# A nanobody against an SMI1/KNR4 family protein

The nanobody covers a surface of helices, strands and loops on an SMI1/KNR4 family protein from Vibrionaceae, where aromatic and aliphatic side chains lie among acidic ones.

Target sequence: MNISNKAADSLRMVWLYPNSALNKKIDVSLYKELSEEIPDDILQITEIIPEKDLEKVHNAFSPYMDNSDITPFLVNYGNVVTCIGIGEHNDGFIYCYDADFGCFLLEQNIEFFLYKLVDV

Starting nanobody: EVQLVESGGGVVQPGGSLRLSCAASGFSISDYGLYWYRQAAGIERELIASIKRGGKIYYVDSVKGRFTISRDNSENTMYLQMNSLRAEDTGLYYCTAKYLNIGPRYIEDLAEYWGQGTLVTVSS

The predicted pose of the binder on its target:
Amino acid sequence: MNISNKAADSLRMVWLYPNSALNKKIDVSLYKELSEEIPDDILQITEIIPEKDLEKVHNAFSPYMDNSDITPFLVNYGNVVTCIGIGEHNDGFIYCYDADFGCFLLEQNIEFFLYKLVDV
Amino acid sequence: EVQLVESGGGVVQPGGSLRLSCAASGFSISDYGLYWYRQAAGIERELIASIKRGGKIYYVDSVKGRFTISRDNSENTMYLQMNSLRAEDTGLYYCTAKYLNIGPRYIEDLAEYWGQGTLVTVSS
């Protein structure tokens, strides 16, 4: 699995500063497409996927995703993982993958994603 | 005994159409994501279309606008309507039914069932 420069930098930021993401919550109401499709109001981040597990997780999830240009890096409550774009067209984009409802673009970079997370 | 059985393959001229069926038994397709893969000779199997449990549909670029995936819960059957067929569409077509439940340490539960495939040949 090849990780692009922007995606790699984003992942390193989360690994160095895990409190920026861990136990924070995605506010579903901020994302129109997501809020229309899923029943949850919030998606708590329950786990950060460490570097050593990234390739294993990518390979395990890919058969259930529609393409291999994204990879999970956070686990969420509600049958969800948060993913990052690793292709040329989506380098560093942040997605929500819901196992029942599919993939949703959230932000074009990690900085906007982390800024919009809520504590409660 | 869980089964997926593909049908509807055959020989067709370029520009023609075929409708593939994927009939499931032993489970309800409404509980699964449904996928079509194809495999040309000497090439790895590729995902070409899917429909998730929640209804979101995906197509690979090479079939967009030509292929349509659909499902019929009352017949427990998934379909692939293939229009404007080309020689490069020749291959063995497989349907799959999958689900994934996410939990701590990533995957809590999963299932994956495959049919045996139906052959599509596009020849002039």
């Amino acid at each position: 699995m090849n990780i692009s420069n922007k995606a790699a930098d984003s992942l390193r930021m989360v690994w160095l500063y895990p409190n920026s993401a861990l136990n924070k919550k995605i506010d579903v109401s901020l994302y129109k497409e997501l809020s229309e499709e899923i029943p949850d109001d919030i998606l708590q981040i329950t786990e950060i996927i460490p570097e050593k597990d990234l390739e294993k997780v990518h390979n395990a999830f890919s058969p259930y995703m529609d393409n291999s240009d994204i990879t999970p890096f956070l686990v969420n409550y509600g049958n969800v993982v948060t993913c990052i774009g690793i292709g040329e067209h989506n380098d560093g984009f942040i997605y929500c993958y819901d196992a029942d409802f599919g993939c949703f673009l959230l932000e074009q970079n990690i900085e906007f994603f982390l800024y919009k997370l809520v504590d409660v | 005994e869980v089964q997926l059985v593909e049908s509807g393959g055959g020989v067709v001229q370029p520009g023609g159409s075929l409708r593939l069926s994927c009939a499931a038994s032993g489970f309800s397709i409404s509980d699964y994501g449904l996928y079509w893969y194809r495999q040309a000779a000497g090439i790895e199997r590729e995902l070409i279309a899917s429909i998730k449990r929640g209804g979101k549909i995906y197509y690979v670029d090479s079939v967009k606008g030509r292929f349509t995936i659909s499902r019929d819960n009352s017949e427990n059957t998934m379909y692939l309507q293939m229009n404007s067929l080309r020689a490069e569409d020749t291959g063995l077509y497989y349907c799959t039914a999958k689900y994934l439940n996410i939990g701590p340490r990533y995957i809590e539960d999963l299932a994956e069932y495959w049919g045996q495939g139906t052959l599509v040949t596009v020849s002039s």

Every structure and binding effect described here is predicted by computation rather than measured. Each trial edits the template, meaning the best design so far, and is compared with it. Edits carry forward only where stated. Numbering is sequential along each chain and follows no antibody scheme.

## CDR1 and its neighbours

What happens with Y35V, at a CDR1 tyrosine that grazes target P63 and Y64? The edit is predicted to be harmful. The variant cannot be placed reliably on the target. Such light contacts hardly explain this, so the tyrosine may support the nanobody's own loops.

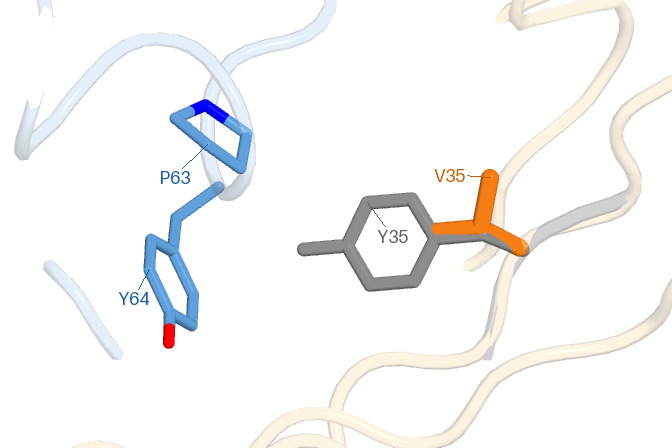
Y35V laid onto the template's pose near target P63 and Y64, with the old side chain gray, the new one orange and target residues blue. Each close-up shows one of several predicted models, with close polar atoms joined by dashes; only those that persist from model to model count as bonds in the text.

Does S28T matter, at a CDR1 serine with no lasting target contact? It is expected to enhance affinity, and it joins the template. The threonine makes no lasting contact either, so the interface offers no explanation.

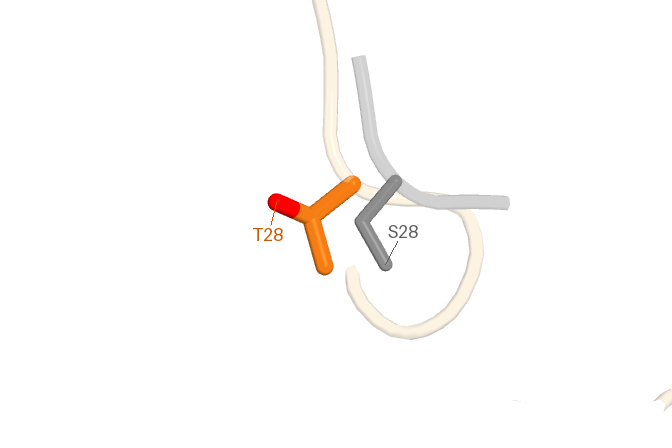
S28T, with no target residue close enough to draw.

What if Y35F is paired with Y106N in CDR3? Y35 brushes target Y64 and D66, while Y106 lies against target I49, V57, V75 and D53, hydrogen bonding to the aspartate. The pair is predicted to be very harmful. No dependable complex emerges. Asparagine is probably too small and polar for that hydrophobic patch, though either edit could be responsible.

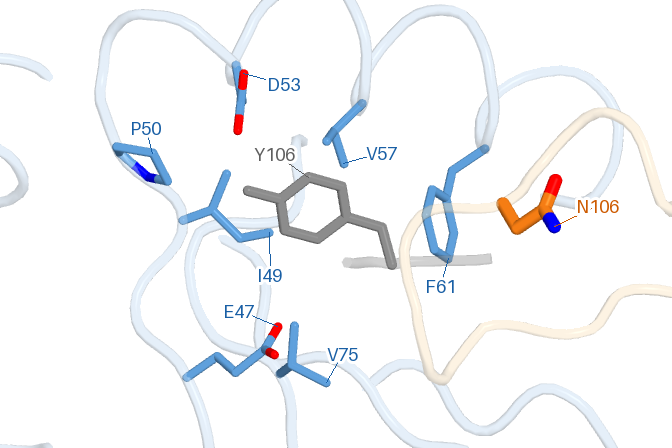
Y106N laid onto the template's pose among target I49, D53, V57, F61 and V75.

## CDR2 and the flanks of CDR3

How do G54F and L110H fare together? G54 in CDR2 shares a backbone hydrogen bond with target D100, and L110 in CDR3 just reaches target Y64. They are expected to enhance affinity greatly, and both enter the template.

F54 rests against target D100 and F101, and H110 hydrogen bonds to target Y64. Binder K52, K56 and L100 gain contacts with target F101, F104 and A99, respectively. Both the aromatic contact and the new hydrogen bond may contribute, but this trial cannot separate them.

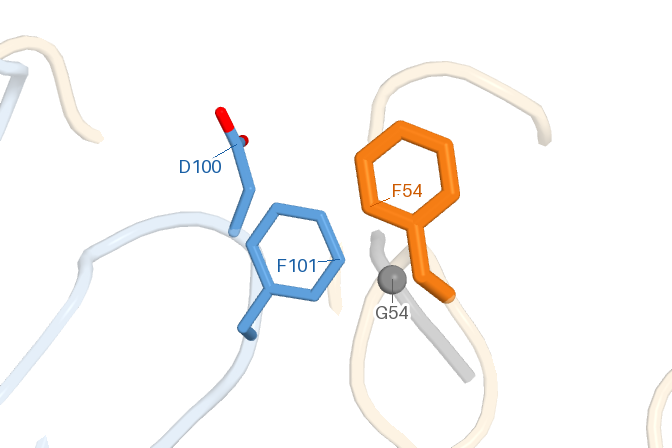
G54F beside target D100 and F101.

What follows from K52R with L100T? K52 forms a salt bridge with target D66 and meets F101 and G102, while L100 nestles against target F61, Y64 and A99. The combination is expected to reduce affinity sharply. Its placement is uncertain. Arginine keeps the charge but may fit poorly, and threonine may offer the aromatic rings too little nonpolar surface.

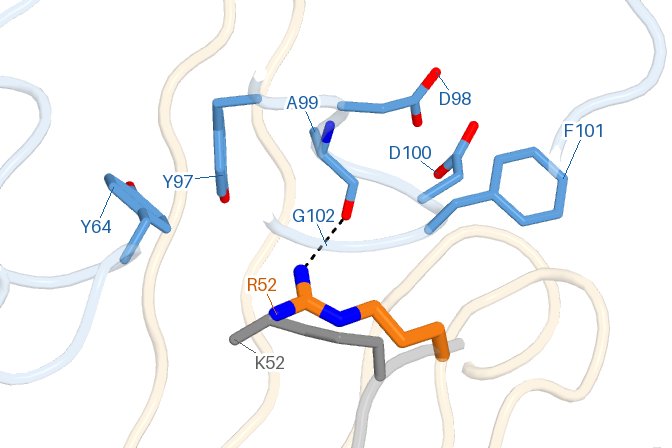
K52R near target Y64, D100, F101 and G102.

And S50K with H110W, where S50 hydrogen bonds to target D66 and H110 to target Y64? These edits are predicted to be very harmful. The model finds no convincing arrangement. Both replacements are bulkier, so either might crowd a site that suits a compact polar group.

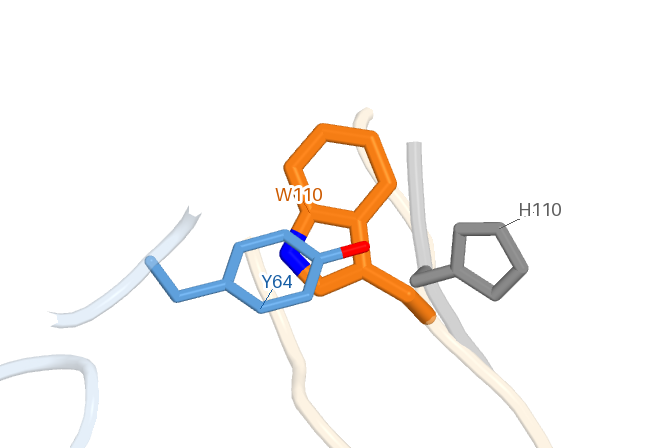
H110W next to target Y64.

What does F54R do to a position lying against target D100 and F101? It is expected to reduce affinity greatly. Arginine keeps only the F101 contact, binder K52 loses its own contact with that ring, and binder R53 loses its backbone hydrogen bond to target D100. A nearby acid is apparently not enough to make a positive charge suitable.

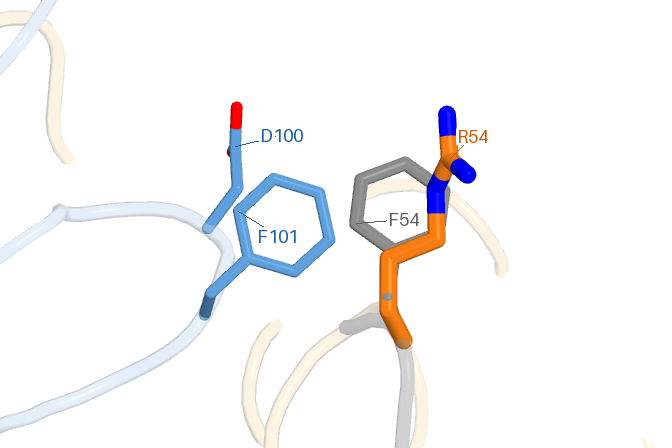
F54R beside target D100 and F101.

## CDR3 and the hydrophobic patch

How does the isomer swap I102L fare? I102 contacts target F61, N79, V80, V81 and A99, and its backbone hydrogen bonds to N79. The swap is predicted to be very harmful. Leucine keeps the hydrogen bond but loses V81 and A99, suggesting that the site is sensitive to where a side chain branches.

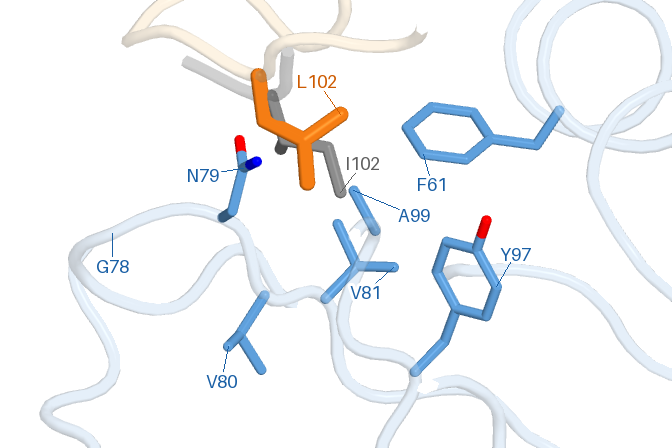
I102L among target F61, N79, V80, V81 and A99.

What about Y58D with L100I? Y58 in CDR2 leans on target D66, and L100 on target F61, Y64 and A99. A large reduction in affinity is expected. I100 keeps the same partners, while D58 brings a negative charge close to target D66. Repulsion is a plausible cause, although neither edit is tested alone.

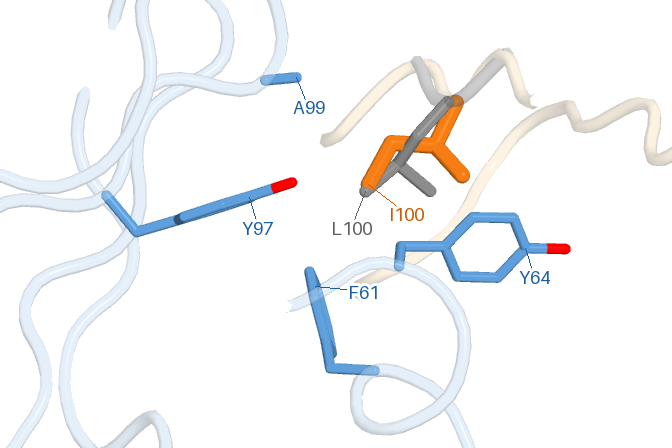
L100I near target F61, Y64 and A99.

What comes of Y106M, where tyrosine covers target I49, V57, F61 and V75 and hydrogen bonds to D53? This edit is predicted to be harmful. Methionine retains the hydrophobic partners but loses D53, so tyrosine's advantage probably lies in combining a nonpolar ring with a hydroxyl.

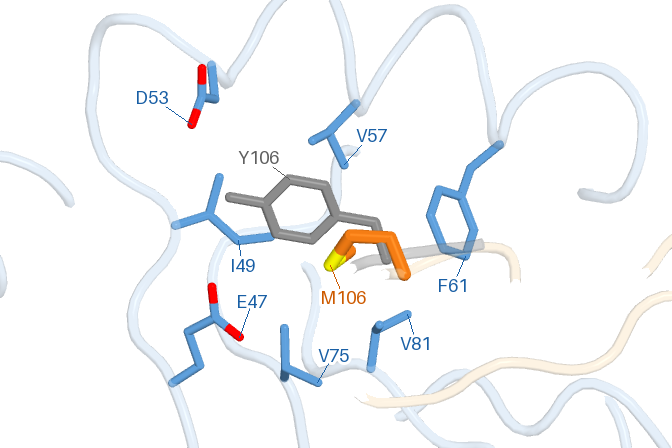
Y106M among target I49, D53, V57, F61 and V75.

Does N101I change anything, at an asparagine that only skims target N79? It is predicted to be helpful and is carried into the template. Isoleucine touches N79 just as lightly, leaving the gain unexplained by contacts.

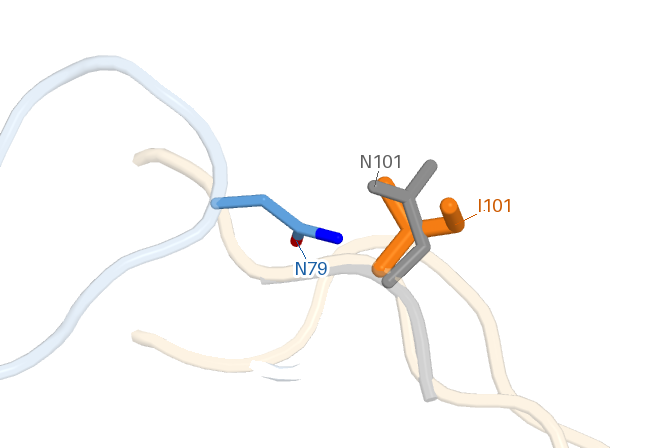
N101I next to target N79.

What happens when Y35L accompanies I102G? Y35 lightly meets target P63, Y64 and D66, while I102 sits among target F61, N79, V80, V81 and A99. Together they are expected to reduce affinity severely. No reliable binding geometry is found. Glycine would presumably leave the hydrophobic site empty, and losing Y35 may add to the cost.

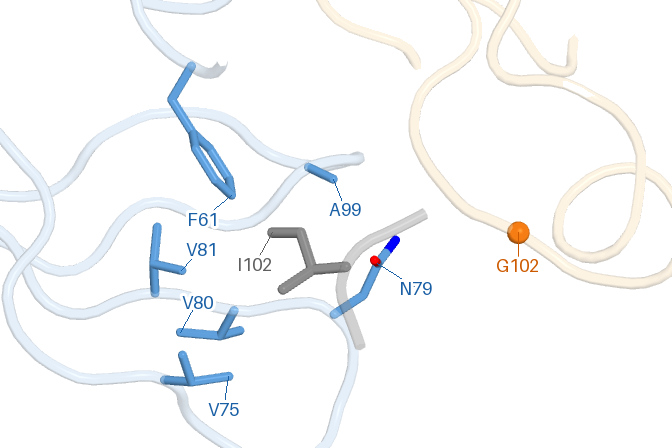
I102G laid onto the template's pose near target F61, N79, V80, V81 and A99.

## Across the CDR2 and CDR3 contacts

How does F54R behave with I101 now in the template and F54 still against target D100 and F101? Again it is predicted to be very harmful. This time arginine keeps both partners and makes a backbone hydrogen bond to D100, while binder R53 loses its own. Binder Y35, K98 and H110 also gain contacts around target P63 and Y64. These additions seemingly cannot make up for the ring and the R53 bond.

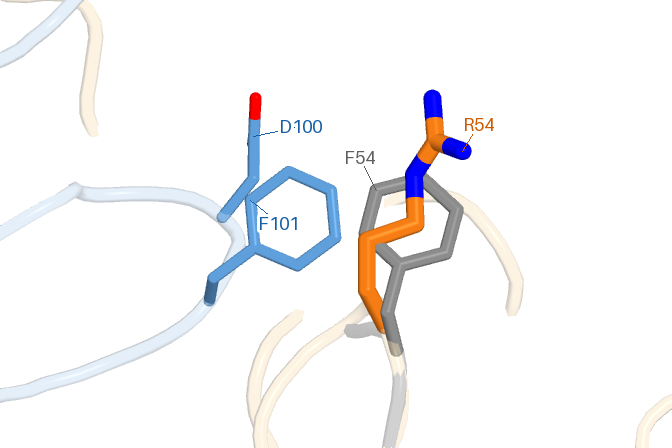
F54R with target D100 and F101.

What is the effect of K98I with D109F? K98 hydrogen bonds to the backbone of target P63 and lies along Y64, whereas D109 has no persistent target partner. The pair is expected to reduce affinity substantially.

I98 keeps only target Y64, and F109 finds no stable partner. Binder Y37 and Y58 gain hydrogen bonds to the target backbone, and I102 reaches target Y97. However, binder Y58 and R105 lose hydrogen bonds to target N67 and E47, and L100 leaves target F61. Losing lysine's bond may shift the interface, though D109F could also contribute.

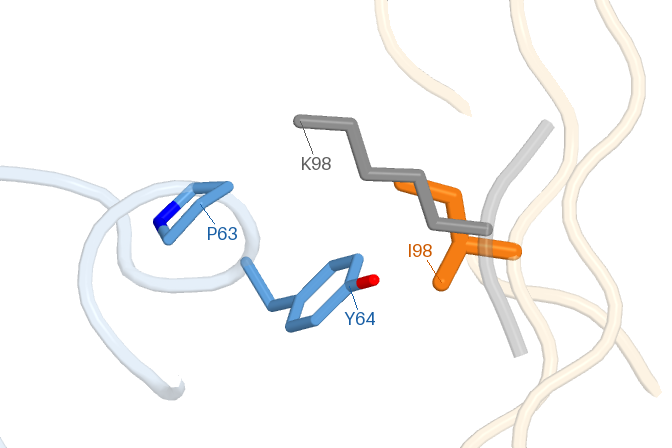
K98I beside target P63 and Y64.

Where does I102T lead, at the isoleucine set among target F61, N79, V80, V81 and A99? It is predicted to be harmful. Threonine adds hydrogen bonds to N79 and the V80 backbone but gives up packing against V80 and A99. Binder Y106 also loses target F61, and binder R105 its backbone bond to target E47. The polar gains probably fail to repay the lost nonpolar fit.

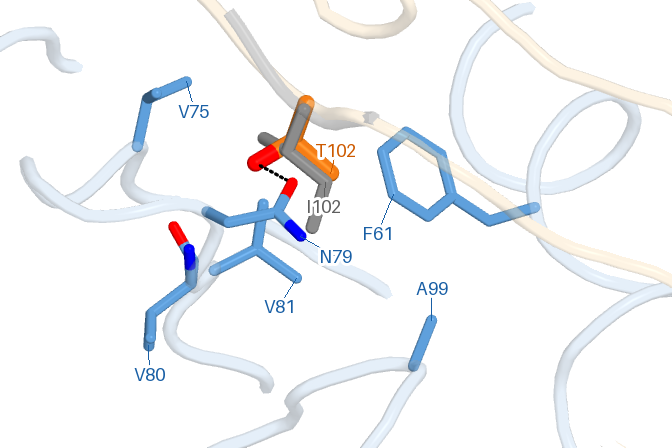
I102T among target F61, N79, V80, V81 and A99.

What of P104N, at a CDR3 proline in glancing contact with target E47? A reduction in affinity is expected. Asparagine brushes target T46, E47 and V75, which explains little. Proline's rigidity may help shape the loop.

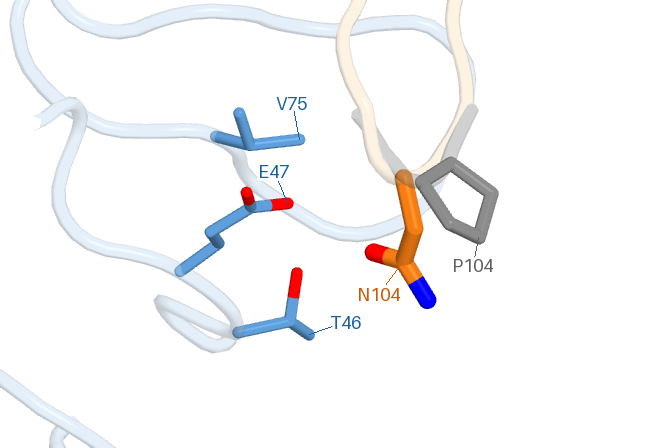
P104N near target T46, E47 and V75.

How does F54I compare with the ring that rests on target D100 and F101? The edit is predicted to be very harmful. Isoleucine touches the same residues, so the difference may lie in the broad, flat face that phenylalanine offers them.

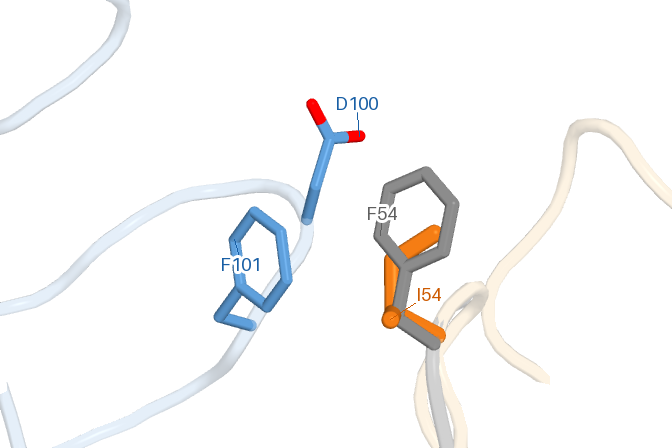
F54I beside target D100 and F101.

What does K56I do in CDR2, where lysine forms a salt bridge with target E33 and runs along F101, G102 and F104? It is expected to reduce affinity greatly. Isoleucine meets only target E37 and F101, although binder F54 gains a backbone hydrogen bond to target D100. Lysine likely suits this site because its long hydrocarbon stem covers the rings while its charged tip reaches the acid.

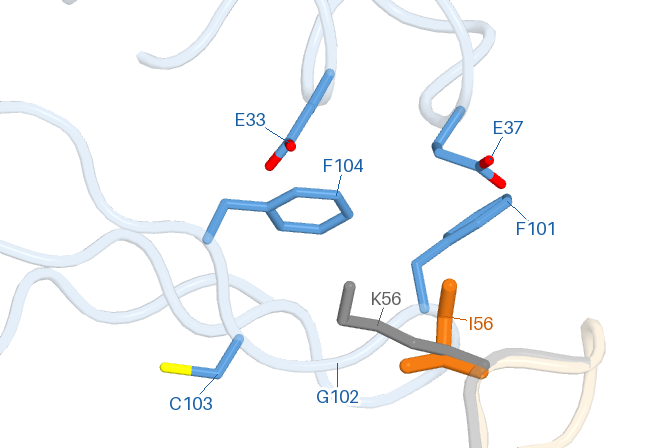
K56I near target E33, E37, F101, G102 and F104.

## The whole interface

The best design carries S28T, G54F, N101I and L110H. Its interface is modelled with confidence, and its predicted binding is far better than that of the starting nanobody.

Final sequence: EVQLVESGGGVVQPGGSLRLSCAASGFTISDYGLYWYRQAAGIERELIASIKRFGKIYYVDSVKGRFTISRDNSENTMYLQMNSLRAEDTGLYYCTAKYLIIGPRYIEDHAEYWGQGTLVTVSS

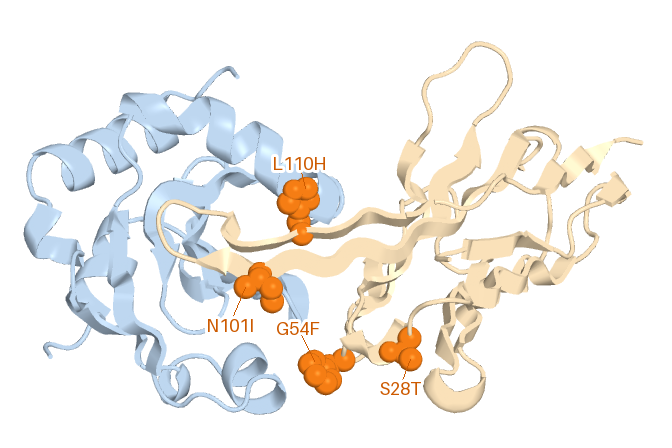
The final complex, with the target pale blue, the binder pale orange and side chains that differ from the start as orange spheres.

In CDR3, the predictions favor closely fitted hydrophobic side chains around target F61: L100, I107 and especially I102, where leucine and threonine both fall short. They also favor Y106, whose hydroxyl reaches target D53. Binder K98 and H110 sit by target P63 and Y64, but their edits come only in pairs, so their individual value is less certain.

In CDR2, the predictions favor an aromatic F54 against target F101 and a long, positive K56 reaching target E33. Binder K52 and R53 pair with target D66 and D100, and the small S50 hydrogen bonds to D66. Outside the main contacts, T28, Y35, I101 and P104 are preferred for less evident reasons.

The predictions argue against reshaping I102, removing the rings at binder positions 35, 54 or 106, and trading K56 for a shorter nonpolar residue. More tentatively, they disfavor bulky replacements at 50 and 110 and an acid beside target D66.